# Fitting a minibinder to an ACT domain-containing protein

The starting design is a 65-residue minibinder that lays a helix and a strand against an ACT domain-containing protein from unclassified Candidatus Bathyarchaeota. Every structure, gain, loss and neutral effect here is a computational estimate, not a measurement.

Target sequence: MSEKARQPPTITEVVSVGDKYEIRLPESVCKAFEMTPGTRLLLTADPAVGEIVMNVAARPESLLAEARMVIDNHPGAMAKITGKIAEENVNIVMFLLPASAKETISGTMLLDLSKSKKTLRDIEKTISGLDVVKNITTKLL

Starting design: MPDFSEVIKELLSGAKEKGISILILQAGDNLHVYALEKDGDYIKSLYEDSELRDRIHFHPVERVR

A model of the two together, with the target as the first chain:
Amino acid sequence: MSEKARQPPTITEVVSVGDKYEIRLPESVCKAFEMTPGTRLLLTADPAVGEIVMNVAARPESLLAEARMVIDNHPGAMAKITGKIAEENVNIVMFLLPASAKETISGTMLLDLSKSKKTLRDIEKTISGLDVVKNITTKLL
Amino acid sequence: MPDFSEVIKELLSGAKEKGISILILQAGDNLHVYALEKDGDYIKSLYEDSELRDRIHFHPVERVR
């Protein structure tokens, strides 16, 4: 439904791509979203639809990792995975879960490790140890 | 920062159970949830009773990226 019924007026700005594919975010946008130098943005681009979307993903000091998982597609699997992640004091910043009728599904997520006392490698091992996780790969961002 | 861990668990588990494509994104103190419009009522039902519901925003999309 329309955003205009619930929220402050939208911000509309034209932004140009520079010589090295750089863009400068307008000050009005940065203030509205409380961006500071180092703020992480998640850029999602879909050429099939012709859309580019940016979301504020993390504070400058956050430890972000990308995780890709192949997960058994049965009841309770997702609860086990998300529960274990929470037990490790890891925050799920983003999780893309496609619909699937297949025996396994592939999930992509961004994890914030800033509050965890464990390394990415340790967290990867812990999650990989779950019987519902067939495969996991991680990359520190 | 709000702790969205339980809401995220409910959303991902519920979406998986119903075969719904979903994208969740935490941005600042807010949780953004993207799914098809036809799935919106069910998705909203997963967090409507949460004390964090005012920080959770549903965005209908034509395609879950």

The binder's first strand pairs with a target strand: Ile22, Ile24 and Gln26 form backbone hydrogen bonds with target Leu97, Phe95 and Val93. From the helix, Ile8 rests on target Ile92, and Leu12 on target Met78, Phe95 and Leu97. Residues belong to the binder unless marked as the target's.

## 1. Ile22→Val, Leu23→Val, Gln26→Lys

Is a design with Ile22→Val, Leu23→Val and Gln26→Lys predicted to bind more strongly than the start?

Prediction: No, it appears to bind far more weakly. Two side chains that lay against target Met94, Leu96 and Leu97 shrink, and the amide that bonded to target Asn91 becomes a charged amine. The binder cannot be placed reliably, so contacts cannot identify the cause.

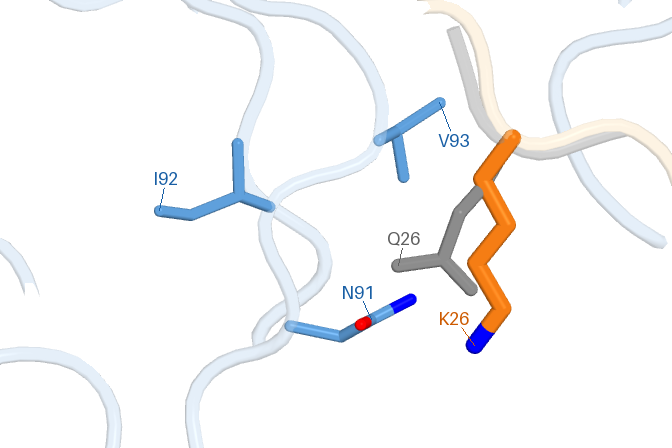
Gln26→Lys laid onto the earlier pose, with the old side chain gray, the new one orange and target Asn91, Ile92 and Val93 blue. Throughout, dashed lines are the polar contacts of just the one model drawn; the text follows the consensus of the predictions, so the two can differ.

## 2. Ser13→Leu, Ile22→Val, Arg63→Trp

Would swapping in Ser13→Leu, Ile22→Val and Arg63→Trp be an upgrade for binding?

Prediction: No, a large downgrade. Leucine cannot make the Ser13 hydroxyl's bond to the backbone of target Ala79. Ile22 and Arg63 touched target Leu97 and Val49, but the new arrangement is too uncertain to assign blame.

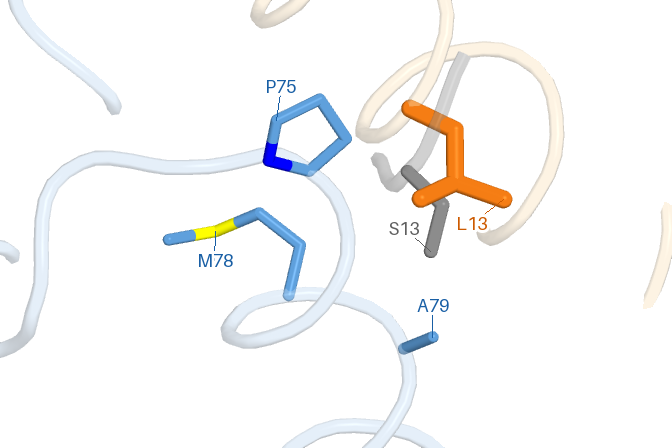
Ser13→Leu beside target Pro75, Met78 and Ala79.

## 3. Leu25→Lys

Does Leu25→Lys bring stronger binding than the best design so far?

Prediction: Yes, stronger binding is expected. Leucine lay against target Asn55, Val93 and Met94. Lysine keeps the Met94 contact and hydrogen-bonds to that asparagine, suggesting this partly polar site suits a carbon chain with a polar tip. Lys16's contacts also shift. Lys25 is carried forward.

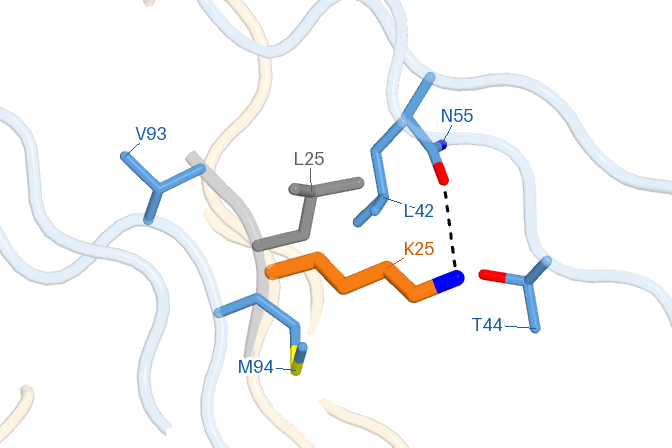
Leu25→Lys among target Leu42, Thr44, Asn55, Val93 and Met94.

## 4. Leu23→Val

What is Leu23→Val likely to do to binding?

Prediction: Likely diminish it. Leucine spans target Met94 and Leu96, whereas valine reaches only the latter. The shorter side chain probably covers too little of this hydrophobic patch, and Leu23 stays.

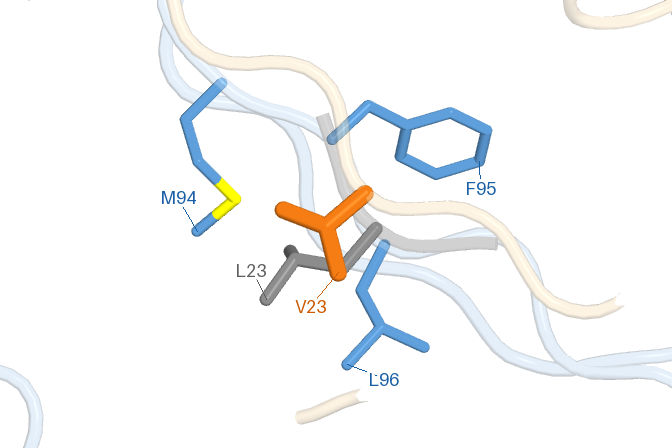
Leu23→Val beside target Met94, Phe95 and Leu96.

## 5. Lys16→Gln

Is Lys16→Gln affinity-enhancing, affinity-reducing or neutral?

Prediction: Affinity-enhancing. Lysine touched a broad patch, bonding to target Asn73 and the backbone of target Pro98. Glutamine stays against target Met78 and bonds to the backbones of target Asp72 and Met78. An amide both donates and accepts hydrogen bonds, which may suit these backbone groups. Gln16 is kept.

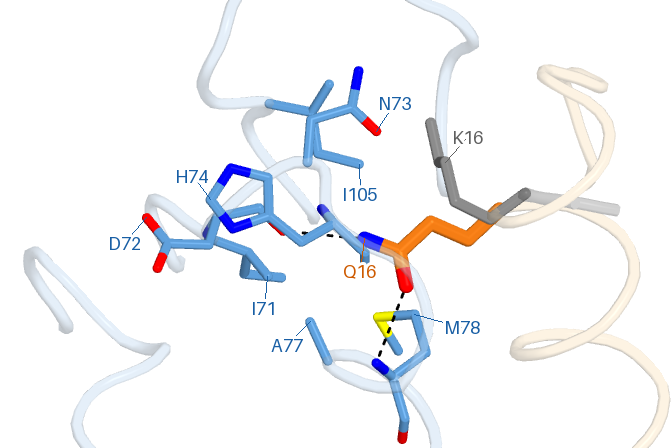
Lys16→Gln near target Asp72, Asn73, His74 and Met78.

## 6. Arg65→Pro

With Arg65→Pro, does the binder hold the target any differently?

Prediction: Not really; about as before. The salt bridge to target Asp46 disappears, and proline only grazes target Thr44 and Leu96, while Arg63 gains contact with target Ala48. This terminal bridge seems dispensable, but with no gain, Arg65 stays.

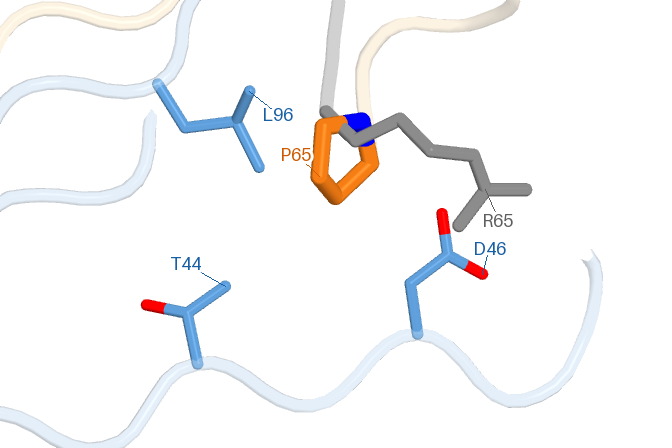
Arg65→Pro near target Thr44, Asp46 and Leu96.

## 7. Gly19→Asn

Is the Gly19→Asn design predicted to bind more strongly?

Prediction: No, it appears comparable. Glycine hardly reached target Ala99; asparagine rests on it and bonds to the backbone of target Ser100. The added contacts bring no evident benefit, and Gly19 stays.

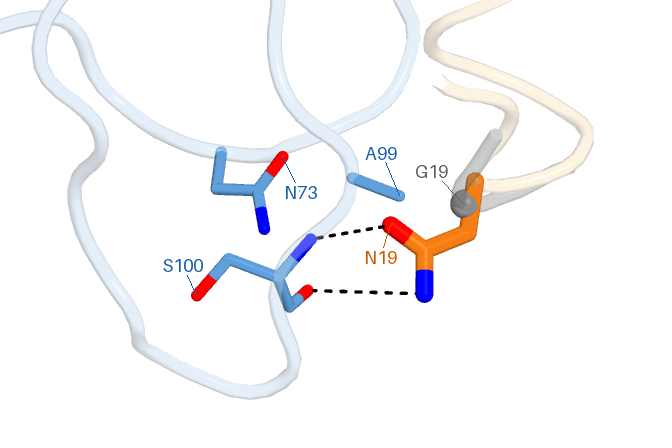
Gly19→Asn near target Asn73, Ala99 and Ser100.

## 8. Gln16→Lys, Leu23→Val, Ile24→Phe

Suppose Gln16→Lys, Leu23→Val and Ile24→Phe go in together. Is that an upgrade?

Prediction: No, a large downgrade. Lys16 returns to its earlier contacts and Val23 again misses target Met94, both less favorable when compared singly. Phe24 keeps the backbone pairing and adds contact with target Ile92 and Met94, but its own effect cannot be separated.

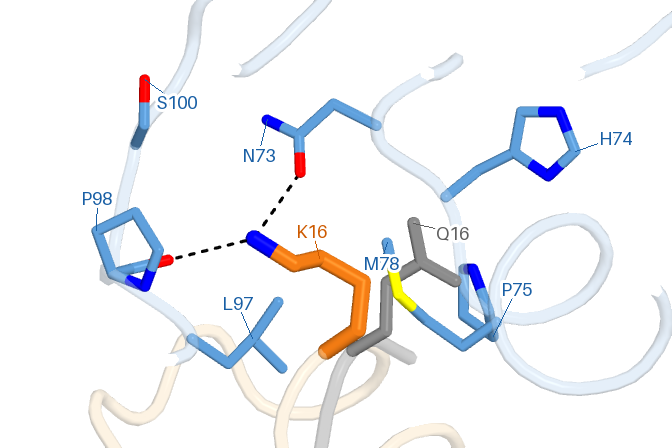
Gln16→Lys among target Asn73, His74, Pro75, Met78 and Pro98.

## 9. Leu12→Phe, Ser21→Ala, His57→Val

Do Leu12→Phe, Ser21→Ala and His57→Val bring about stronger binding?

Prediction: No; modelled binding roughly matches the best design so far. Phe12 adds contact with target Thr82, Ala21 gives up a bond to the backbone of target Ala99, and position 57 still makes no lasting contact. Gains and losses may cancel. None is kept.

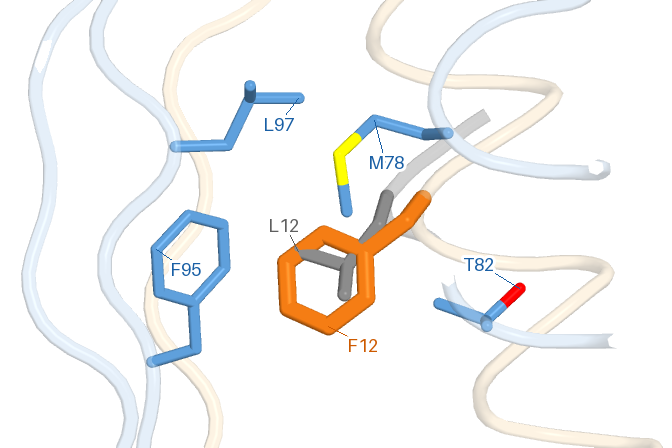
Leu12→Phe among target Met78, Thr82, Phe95 and Leu97.

## 10. Ser13→Thr

What is Ser13→Thr likely to do to binding?

Prediction: Likely nothing. Both residues carry a hydroxyl and bond to the backbone of target Ala79, so the extra methyl seems to add little. Ser13 stays.

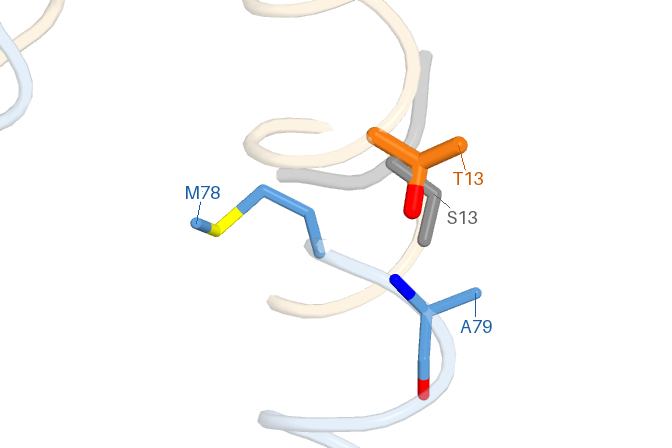
Ser13→Thr beside target Met78 and Ala79.

## 11. Met1→Gly, Gln26→Asn, Ala27→Val

Taken together, are Met1→Gly, Gln26→Asn and Ala27→Val affinity-enhancing, affinity-reducing or neutral?

Prediction: Affinity-enhancing. Val27 settles against target Asn55, whereas alanine by this stage had no stable contact. Asn26 preserves glutamine's hydrogen bonds and lies against target Val93; position 1 remains unengaged. Closer packing is a plausible reason, though no single replacement can be credited. All three are carried forward.

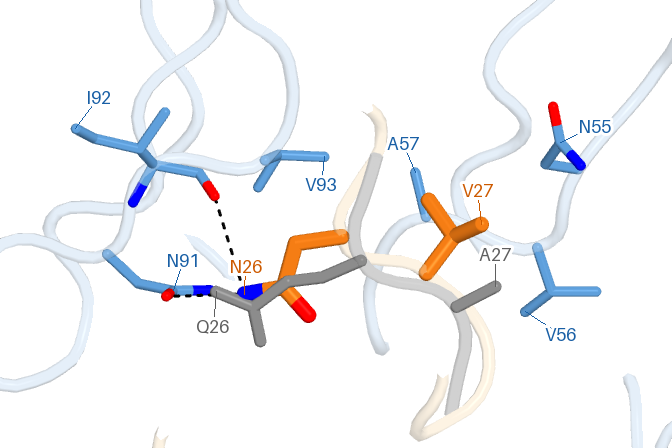
Gln26→Asn and Ala27→Val near target Asn55, Val56, Asn91, Ile92 and Val93.

## 12. Ser21→Val

Does Ser21→Val change the binder's hold on the target?

Prediction: Not really. Valine trades serine's backbone bond at target Ala99 for packing there, and still touches target Pro98. Asn26 also loses its bonds to target Asn91 and Ile92, without evident net cost. Ser21 stays.

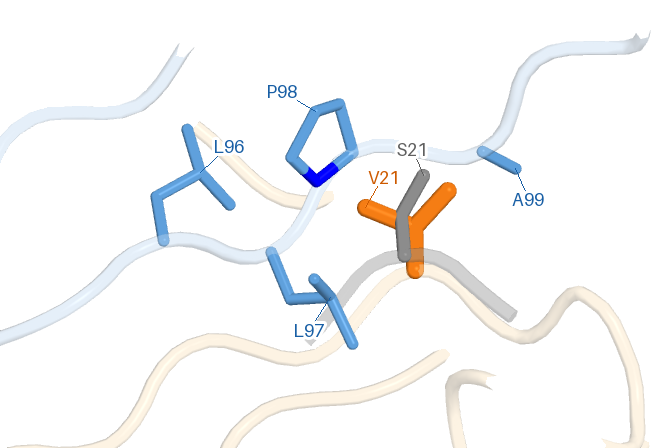
Ser21→Val beside target Leu96, Leu97, Pro98 and Ala99.

## 13. Ile20→Val, Ser21→Leu, Val27→Ile

Is a design with Ile20→Val, Ser21→Leu and Val27→Ile predicted to bind more strongly?

Prediction: No, it appears to bind more weakly. Position 20 remains marginal and Ile27 still meets target Asn55, but Leu21 loses serine's bond and only brushes the target around Pro98. Leucine may be too bulky there, though it is not tested alone.

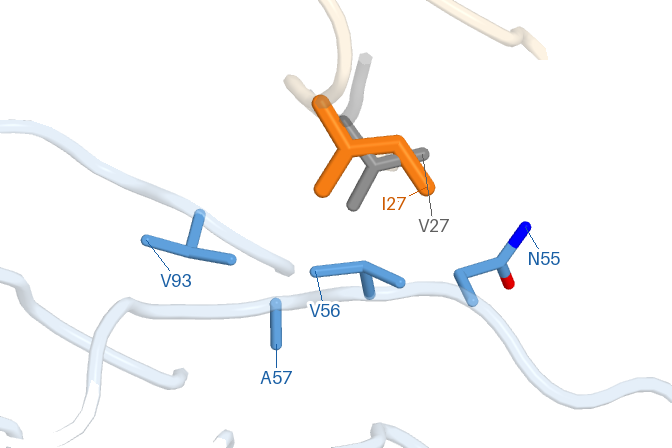
Val27→Ile near target Asn55, Val56, Ala57 and Val93.

## 14. Val27→Ser

Would Val27→Ser be an upgrade for binding?

Prediction: No, a downgrade. Small, polar serine loses valine's contact with target Asn55. Lys25 also leaves target Leu42, and Asn26 drops its bonds to target Asn91 and Ile92. Valine's nonpolar bulk probably helps seat this end of the strand.

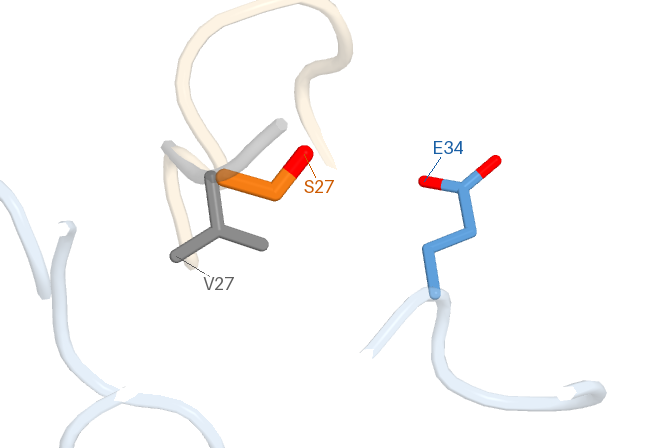
Val27→Ser with target Glu34, the old binder laid onto the new pose.

## 15. Lys9→Val

Does Lys9→Val bring about stronger binding?

Prediction: No; modelled binding is about level. Either side chain rests on target Ala79 and Thr82, suggesting that this contact does not need a charge. Lys9 stays.

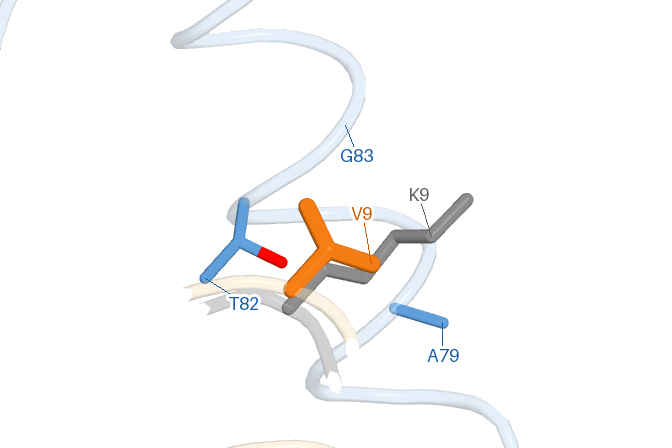
Lys9→Val beside target Ala79, Thr82 and Gly83.

## 16. Ile8→Phe, Lys9→Phe, Gly19→Trp

What are Ile8→Phe, Lys9→Phe and Gly19→Trp likely to do to binding?

Prediction: Likely diminish it greatly. Ile8 and Lys9 fitted against target Ile92, Ala79 and Thr82, and Gly19 skimmed target Ala99. Aromatic rings may crowd these sites, but no dependable structure emerges to check that.

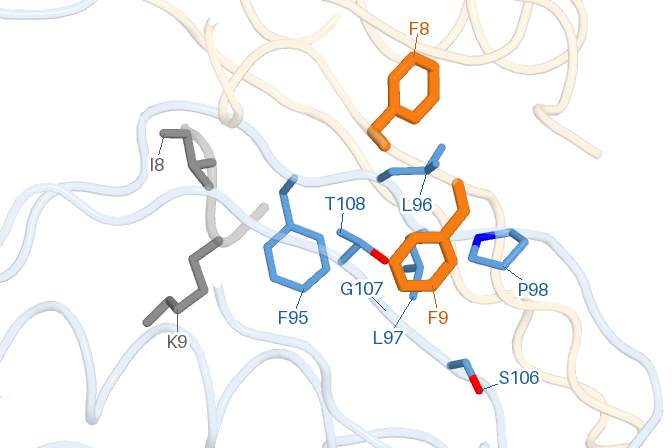
Ile8→Phe and Lys9→Phe laid onto the earlier pose, with target Phe95, Leu96, Leu97 and Pro98.

## 17. Ser13→Leu, Val27→Ala, Arg65→Val

Is the combination of Ser13→Leu, Val27→Ala and Arg65→Val affinity-enhancing, affinity-reducing or neutral?

Prediction: Affinity-reducing. Leu13 exchanges a hydrogen bond for contact with target Met78 and Ala79, Ala27 falls short of target Asn55, and Val65 cannot form the salt bridge to target Asp46. The loss at position 27 echoes design 14, but any of the three could contribute.

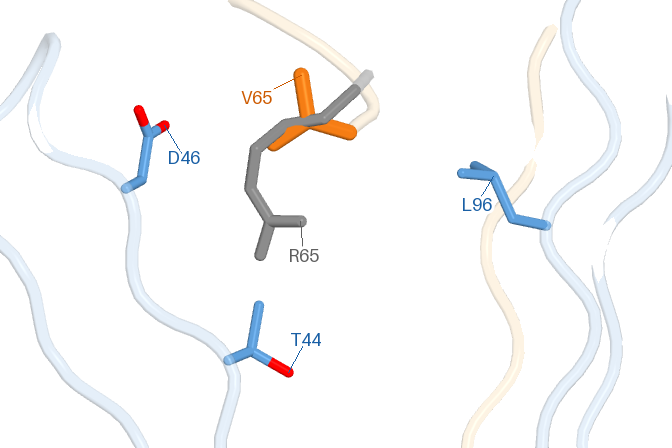
Arg65→Val near target Thr44, Asp46 and Leu96.

## The final design

Design 11 is the best overall, predicted to bind far better than the start. It carries Met1→Gly, Lys16→Gln, Leu25→Lys, Gln26→Asn and Ala27→Val, and its interface is modelled with confidence.

Final sequence: GPDFSEVIKELLSGAQEKGISILIKNVGDNLHVYALEKDGDYIKSLYEDSELRDRIHFHPVERVR

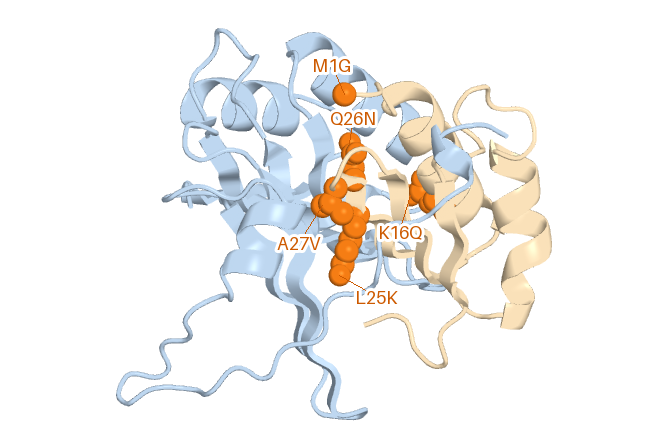
The final complex, with the target pale blue, the binder pale orange and side chains that differ from the start as orange spheres.

## What this target wants

The predictions favor a strand paired through positions 22, 24 and 26 with target Leu97, Phe95 and Val93. Along it, they favor leucine at 23 to span target Met94 and Leu96, lysine at 25, which in the final model bonds to target Thr44 and Asn55, and valine at 27 against target Asn55. Either amide at 26 can bond to target Asn91.

On the helix, they favor glutamine over lysine at 16, facing target backbone groups. Ile8 and Leu12 supply hydrophobic contact, and serine or threonine serves at 13. The charges at 9 and 65 each appear optional.

The predictions argue against shortening Leu23 or putting serine at 27. Leucine at 13 or 21 and aromatics at 8, 9 and 19 also deserve caution, although that evidence comes only from combined replacements.